Recognition of a barstar domain by a helical minibinder

The target, a barstar (barnase inhibitor) domain-containing protein, presents a chemically mixed site. Aromatic side chains lie beside acidic and basic ones, and glycine-rich loops leave backbone groups open to hydrogen bonding. A binder must cover the nonpolar surface while giving the neighbouring polar groups either a partner or access to water.

Target sequence: MDMREMFTIDGRRFSNMAGFYDEVEQVFICGLDWKIGRNLNAFNDILRGGFGRHEYGQPIHIQWLAYEKSVRNLGKETMDTIVEIILDTDHSGHDCTLERL

Starting binder, 87 residues: GSEEEMREKAREVARRLRNIFNLKPEDIDEEILERIRELFRRQLEEKGIEGMMPLFGIPESYSKEEAEEAIEEMAEEVLEQLKEAAQ

Modelled complex:
Amino acid sequence: MDMREMFTIDGRRFSNMAGFYDEVEQVFICGLDWKIGRNLNAFNDILRGGFGRHEYGQPIHIQWLAYEKSVRNLGKETMDTIVEIILDTDHSGHDCTLERL
Amino acid sequence: GSEEEMREKAREVARRLRNIFNLKPEDIDEEILERIRELFRRQLEEKGIEGMMPLFGIPESYSKEEAEEAIEEMAEEVLEQLKEAAQ
Repeated sequence: MDMREMFTIDGRRFSNMAGFYDEVEQVFICGLDWKIGRNLNAFNDILRGGFGRHEYGQPIHIQWLAYEKSVRNLGKETMDTIVEIILDTDHSGHDCTLERL
Repeated sequence: GSEEEMREKAREVARRLRNIFNLKPEDIDEEILERIRELFRRQLEEKGIEGMMPLFGIPESYSKEEAEEAIEEMAEEVLEQLKEAAQ
């Protein structure tokens, strides 16, 4: 019986990639007082776990609030890339589900 | 062998740590290394041996005592990899 810990990415809190990385830092790394790398490879490594709020390889569920705002603000191509990373299409070994709200 | 596998894993962990926290060679000094030690200490306290084992690639077949020793060895090896990157 696998219970997924839920993490919320709140699209209302940012309007560009810099803000996205700030949100990722708050959501996944909170409590470590460390700034994350501002690139999608860092995001991919964070999702795998072990350095923040979830364990390495831990199955998690991501709720993305105001998803369509993020598509408008970040652009469809960038947003599709982020979603591909979350859903692990490159088989990086993290196990994330995504709910778009 | 298994020693070689552990060193390879430590290199991977060090690379991910540098990437996640944007650590360039010139950023790595004694203060940063101590912060990384504290990171591992906090993770061990919060997630236990069982939570730390996957991060370092430690097989589930290890006893709790074996895993604890391996975690300590891997943490030190990761720190050594970071020191070497600063050279």

At the outset, Val13, Leu17, Ile20 and Phe21 of the binder's first helix gather around target Phe51, joined by Leu55 of the third helix. The second helix rests Arg35 and Ile36 against target Trp34 and makes hydrogen bonds to the target's backbone.

All structures and binding effects described here come from computation, and none from experiment. Each variant is made by mutating the best binder so far, called the reference, and is compared with it.

1. P54K is predicted to be harmless, scoring level with the starting design. In the binder's third helix, Pro54 lies against target Tyr56, whereas lysine forms a salt bridge with target Glu55. Binder Gln43 also moves its hydrogen bond from the backbone of target Gly52 to that of Gly50. The new ion pair may only repay the cost of desolvating its charges, and the mutation is not kept.

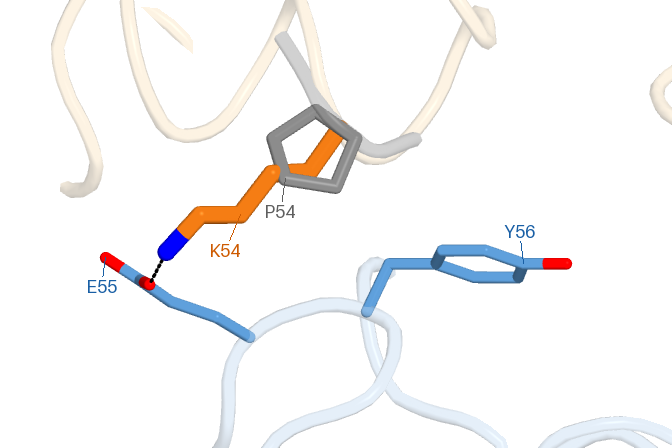
P54K beside target Glu55 and Tyr56, with the old side chain in gray, the new one in orange and target residues in blue. Each close-up shows one of several predicted models, with close polar atoms joined by dashes; a bond that most other predictions lack is treated as absent in the text.

2. K9R/L23I scores above the reference and replaces it. In the loop after the binder's first helix, Leu23 has no lasting contact with the target, but isoleucine reaches target Trp34, as binder Ile32 now does too. Position 9 only grazes target Tyr56, whether lysine or arginine. Better coverage of the indole ring is a plausible source of the gain, although neither mutation is tested alone.

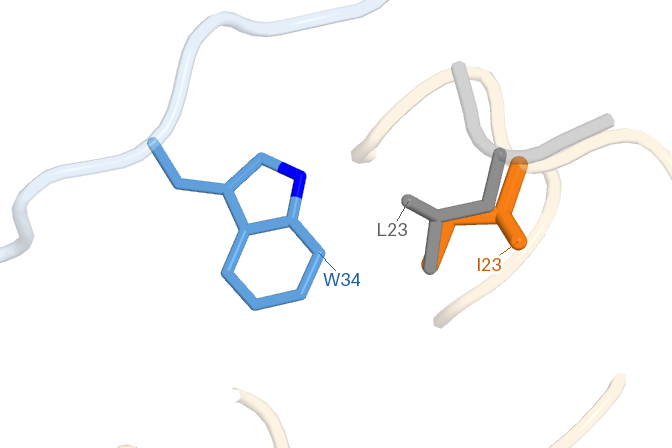
L23I with target Trp34.

3. I20Y/R35Q is predicted to be very harmful and is discarded. Binder Ile20 fits against target Asp45, Ile46 and Phe51, and tyrosine keeps these neighbours while extending to target Ile29. In the second helix, Gln35 stays on target Trp34 but lacks the arginine's hydrogen bond to the backbone of target Asp33. Crowding by the phenol ring, the missing bond or both could be responsible.

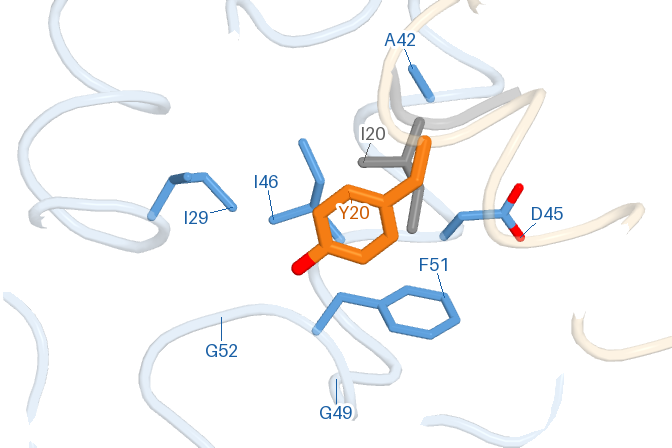
I20Y among target Ile29, Asp45, Ile46 and Phe51.

4. I36V/P54K is predicted to be helpful, and both mutations enter the reference. The smaller valine preserves the second helix's contact with target Trp34, and Lys54 again pairs with target Glu55. Binder Leu39 gains contact with target Phe51 and binder Arg9 with target Tyr56, while binder Ile32 leaves Trp34. Since P54K alone made no difference earlier, the gain may involve repacking around the valine, either by itself or together with the lysine.

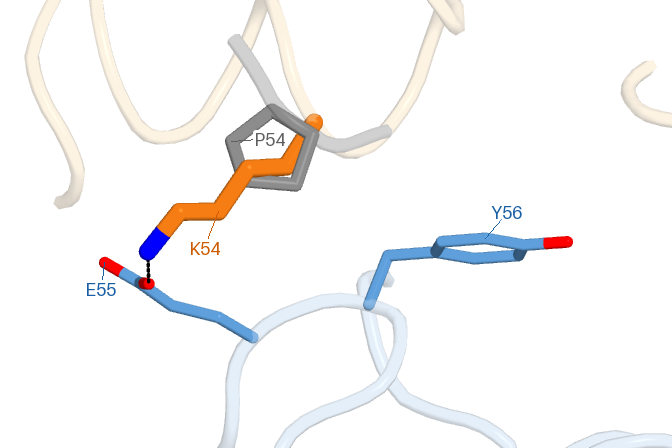
P54K near target Glu55 and Tyr56.

5. With R35H/K47R, the binder scores far below the reference. Both positions lie in the second helix. His35 hydrogen-bonds to target Trp34 but gives up the backbone of target Asp33. Arg47 keeps the lysine's bond to the backbone of target Gly52 and trades the one to Arg53 for one to His54. The new bonds appear to be poor substitutes for the old, though the contacts do not show which mutation costs more.

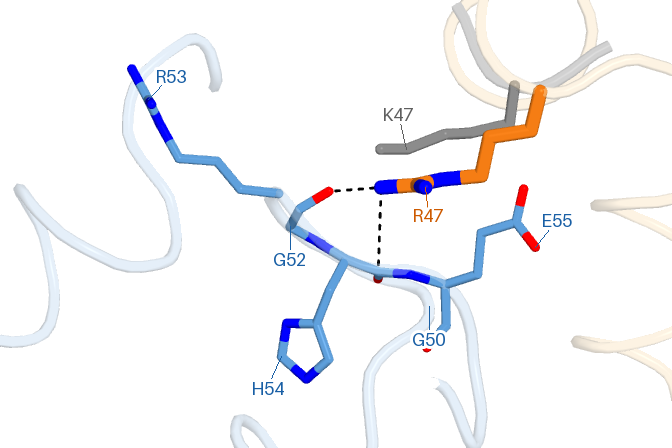
K47R along the target loop from Gly50 to Glu55.

6. G1S/Q43L scores about the same as the reference and is not carried forward. The binder's first residue stays clear of the target in either form. In the second helix, Gln43 hydrogen-bonds to the backbone of target Gly50, whereas leucine leans on target Phe51, which binder Leu39 no longer touches. A polar contact seems to be exchanged for a nonpolar one of similar worth.

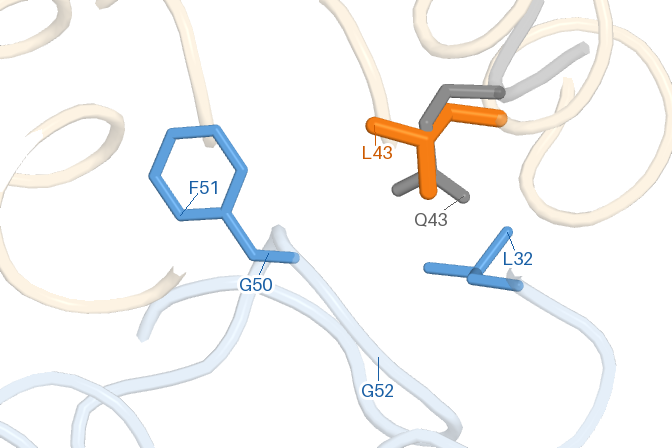
Q43L with target Leu32, Gly50, Phe51 and Gly52.

7. The single mutation L55S is predicted to be very harmful. Leu55, in the third helix, covers target Gly50 and Phe51. Serine hydrogen-bonds to the Gly50 backbone but does not reach the ring, and binder Phe21 and Leu39 lose contact with Phe51 as well. The leucine probably supports a nonpolar cluster for which a hydrogen bond cannot compensate.

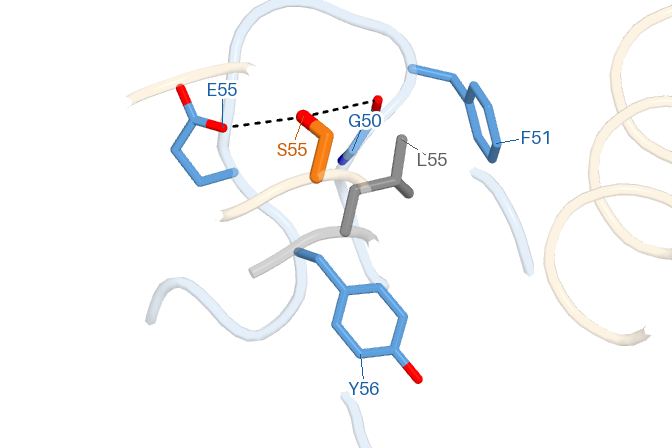
L55S with target Gly50, Phe51, Glu55 and Tyr56.

8. I20R/F21V scores far below the reference. At the end of the first helix, Ile20 and Phe21 together touch target Trp34, Asp45, Ile46 and Phe51. The variant cannot be placed reliably on the target, so its contacts are unknown. Putting a charge into a largely nonpolar patch while removing an adjacent ring may undo the fit.

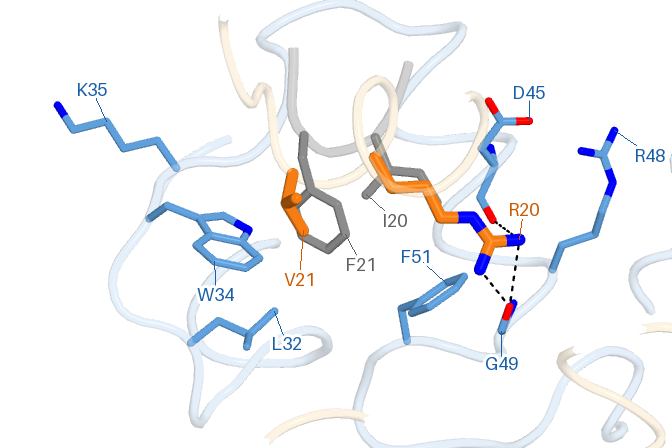
I20R/F21V with target Trp34, Asp45, Arg48 and Phe51.

9. For L17Y, the predicted effect is strongly harmful. Like the leucine it replaces in the first helix, tyrosine touches target Phe51. However, binder Leu39 loses that ring, binder Arg9 leaves target Tyr56, and binder Arg35 loses its bond to target Asp33. Such scattered losses suggest that the larger side chain disturbs how the helices sit on the site.

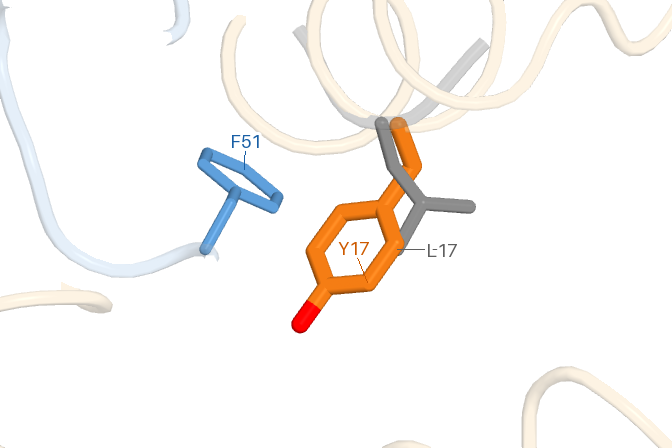
L17Y next to target Phe51.

10. I20H/K54L scores far below the reference. His20 retains the isoleucine's contacts and adds a hydrogen bond to target Asp45, while binder Asn19 loses its own bond to that carboxylate. Leu54 cannot form the salt bridge with target Glu55, and the one between binder Glu12 and target Arg48 also disappears. Partial burial of a polar imidazole may be costly, but its effect cannot be separated from that of the lost ion pairs.

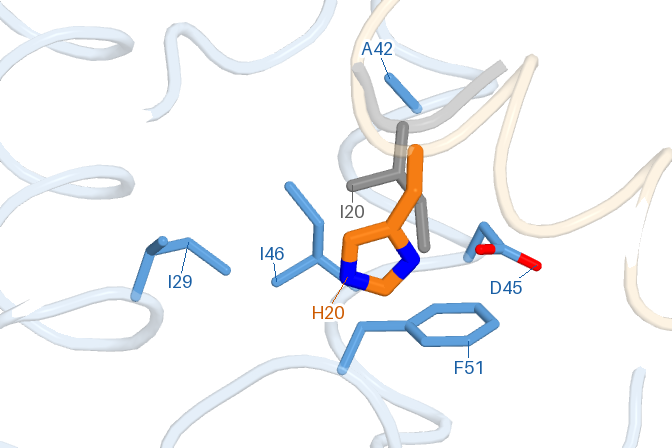
I20H among target Ile29, Ala42, Asp45, Ile46 and Phe51.

11. F21Y is predicted to be harmful. Binder Phe21 spans target Trp34 and Phe51, whereas tyrosine touches only Trp34. Contacts between binder Asn22 and target Gly37, and between binder Leu39 and target Phe51, are also lost. The added hydroxyl finds no hydrogen-bond partner on the target and probably shifts the ring from its seat between the two aromatic residues.

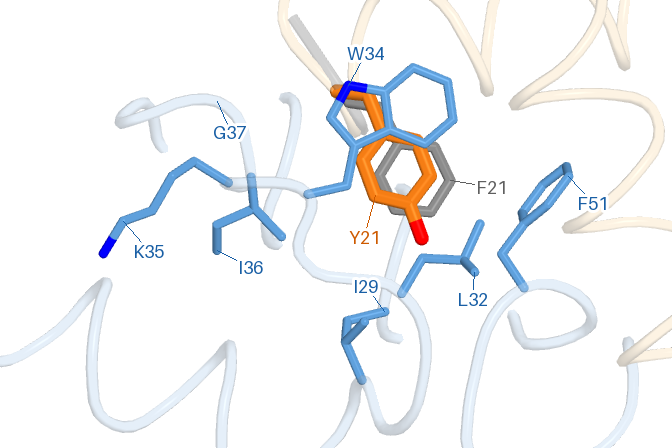
F21Y with target Leu32, Trp34, Gly37 and Phe51.

12. Q43L/K47D is predicted to be harmless but brings no gain, so the reference stands. Leu43 again exchanges a bond to target Gly50 for contact with target Phe51. Asp47 loses the lysine's bonds to the backbone of target Gly52 and Arg53 and sits near the like charge of target Glu55. Those bonds seem dispensable, at least alongside Leu43, perhaps because water can replace them and screen the repulsion.

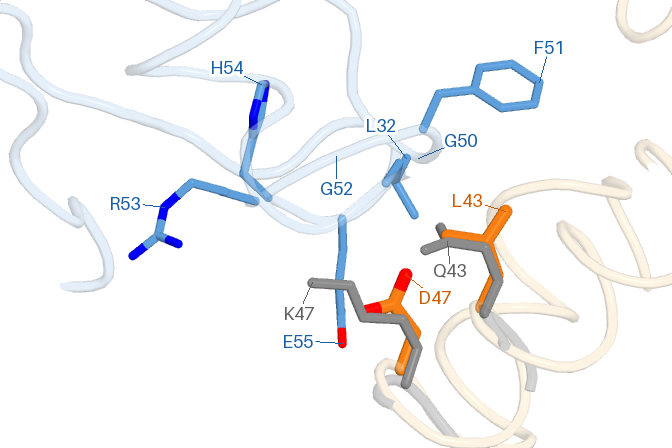
Q43L/K47D with target Leu32 and the loop from Gly50 to Glu55.

13. L17R/F40L scores far below the reference. Arg17 remains against target Phe51 and adds a hydrogen bond to the backbone of target Gly50. In the second helix, Phe40 only brushes Phe51, and leucine makes no persistent target contact. Binder Arg35 loses its bond to target Asp33, as it does with L17Y. A long, charged side chain may fit poorly at position 17, though F40L could also loosen the binder's own packing.

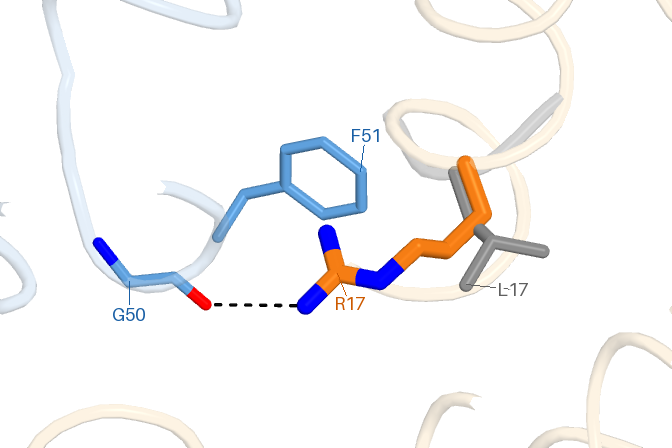
L17R beside target Gly50 and Phe51.

14. L55F is predicted to be very harmful. Phenylalanine touches target Gly50 and Phe51 just as leucine does, while binder Leu39 loses Phe51 and binder Lys47 loses its bond to target Arg53. These modest changes do not explain so large an effect. Together with L55S, the result suggests that the position needs leucine's size and shape as well as its hydrophobicity.

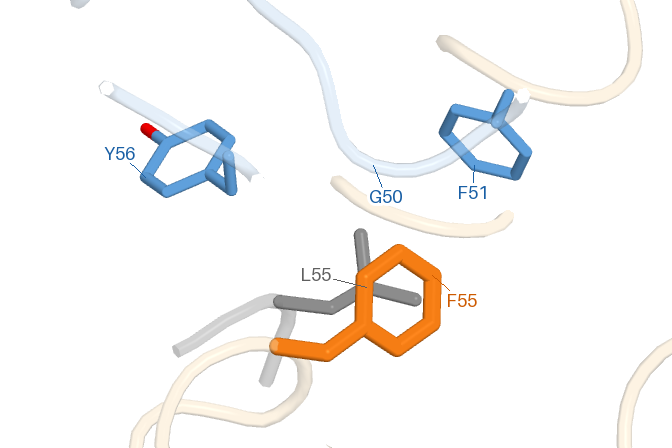
L55F with target Gly50, Phe51 and Tyr56.

15. R16L scores above the reference and takes its place. Arg16, in the first helix, hydrogen-bonds to the backbone of target Asp45 and Gly49, but it also holds a positive charge close to target Arg48. Leucine gives up those bonds and still rests on target Asp45 and Tyr56. Relief of the repulsion, and perhaps easier desolvation, appears to outweigh the lost contacts.

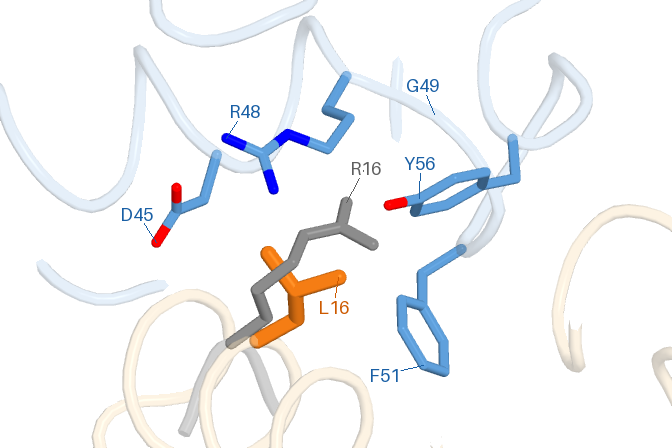
R16L among target Asp45, Arg48, Gly49, Phe51 and Tyr56.

16. R35L is predicted to be harmful and is not kept. Leucine maintains the second helix's contact with target Trp34 but cannot hydrogen-bond to the backbone of target Asp33. A new contact between binder Leu16 and target Phe51 does not make up the difference. Glutamine and histidine at position 35 lose the same bond, which supports the inference that arginine serves both by covering the indole and by reaching the backbone.

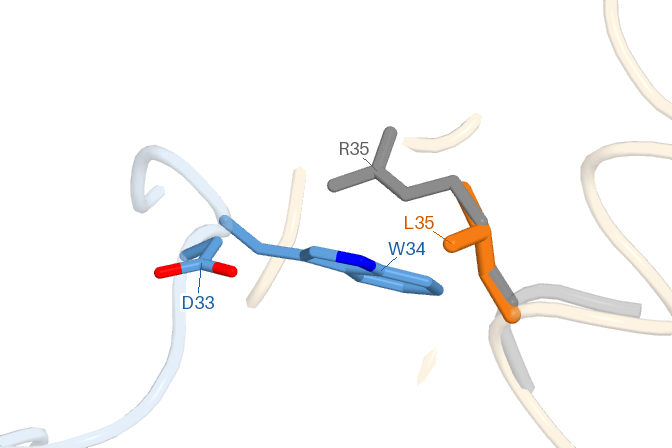
R35L beside target Asp33 and Trp34.

The best design is variant 15, which carries K9R/R16L/L23I/I36V/P54K. It scores far above the starting binder, and its interface is predicted with confidence.

Final sequence: GSEEEMRERAREVARLLRNIFNIKPEDIDEEILERVRELFRRQLEEKGIEGMMKLFGIPESYSKEEAEEAIEEMAEEVLEQLKEAAQ

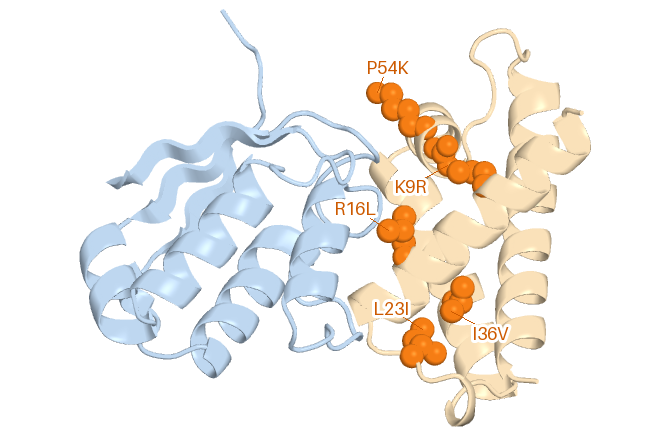
The whole final complex, with the target in pale blue, the binder in pale orange and the side chains that differ from the start as orange spheres.

For this target, the predictions favor a closely fitted nonpolar surface around Phe51 and Trp34. Binder Leu17, Phe21 and Leu55 carry that surface, and each scores above every replacement tried alone. Isoleucine also appears preferred at binder position 20, although its replacements are tested only in pairs. Binder Ile23 and Val36, each adopted alongside another mutation, supply branched aliphatic contacts to target Trp34.

Around this core, the predictions favor arginine at binder position 35, reaching the backbone of target Asp33, and an uncharged leucine at binder position 16, where arginine would meet target Arg48. Binder positions 43, 47 and 54 tolerate some changes of chemistry, and a salt bridge to target Glu55 brings no predicted gain by itself. The changes to avoid are larger rings or polar groups in the core, and hydrogen bonds gained at the expense of nonpolar fit.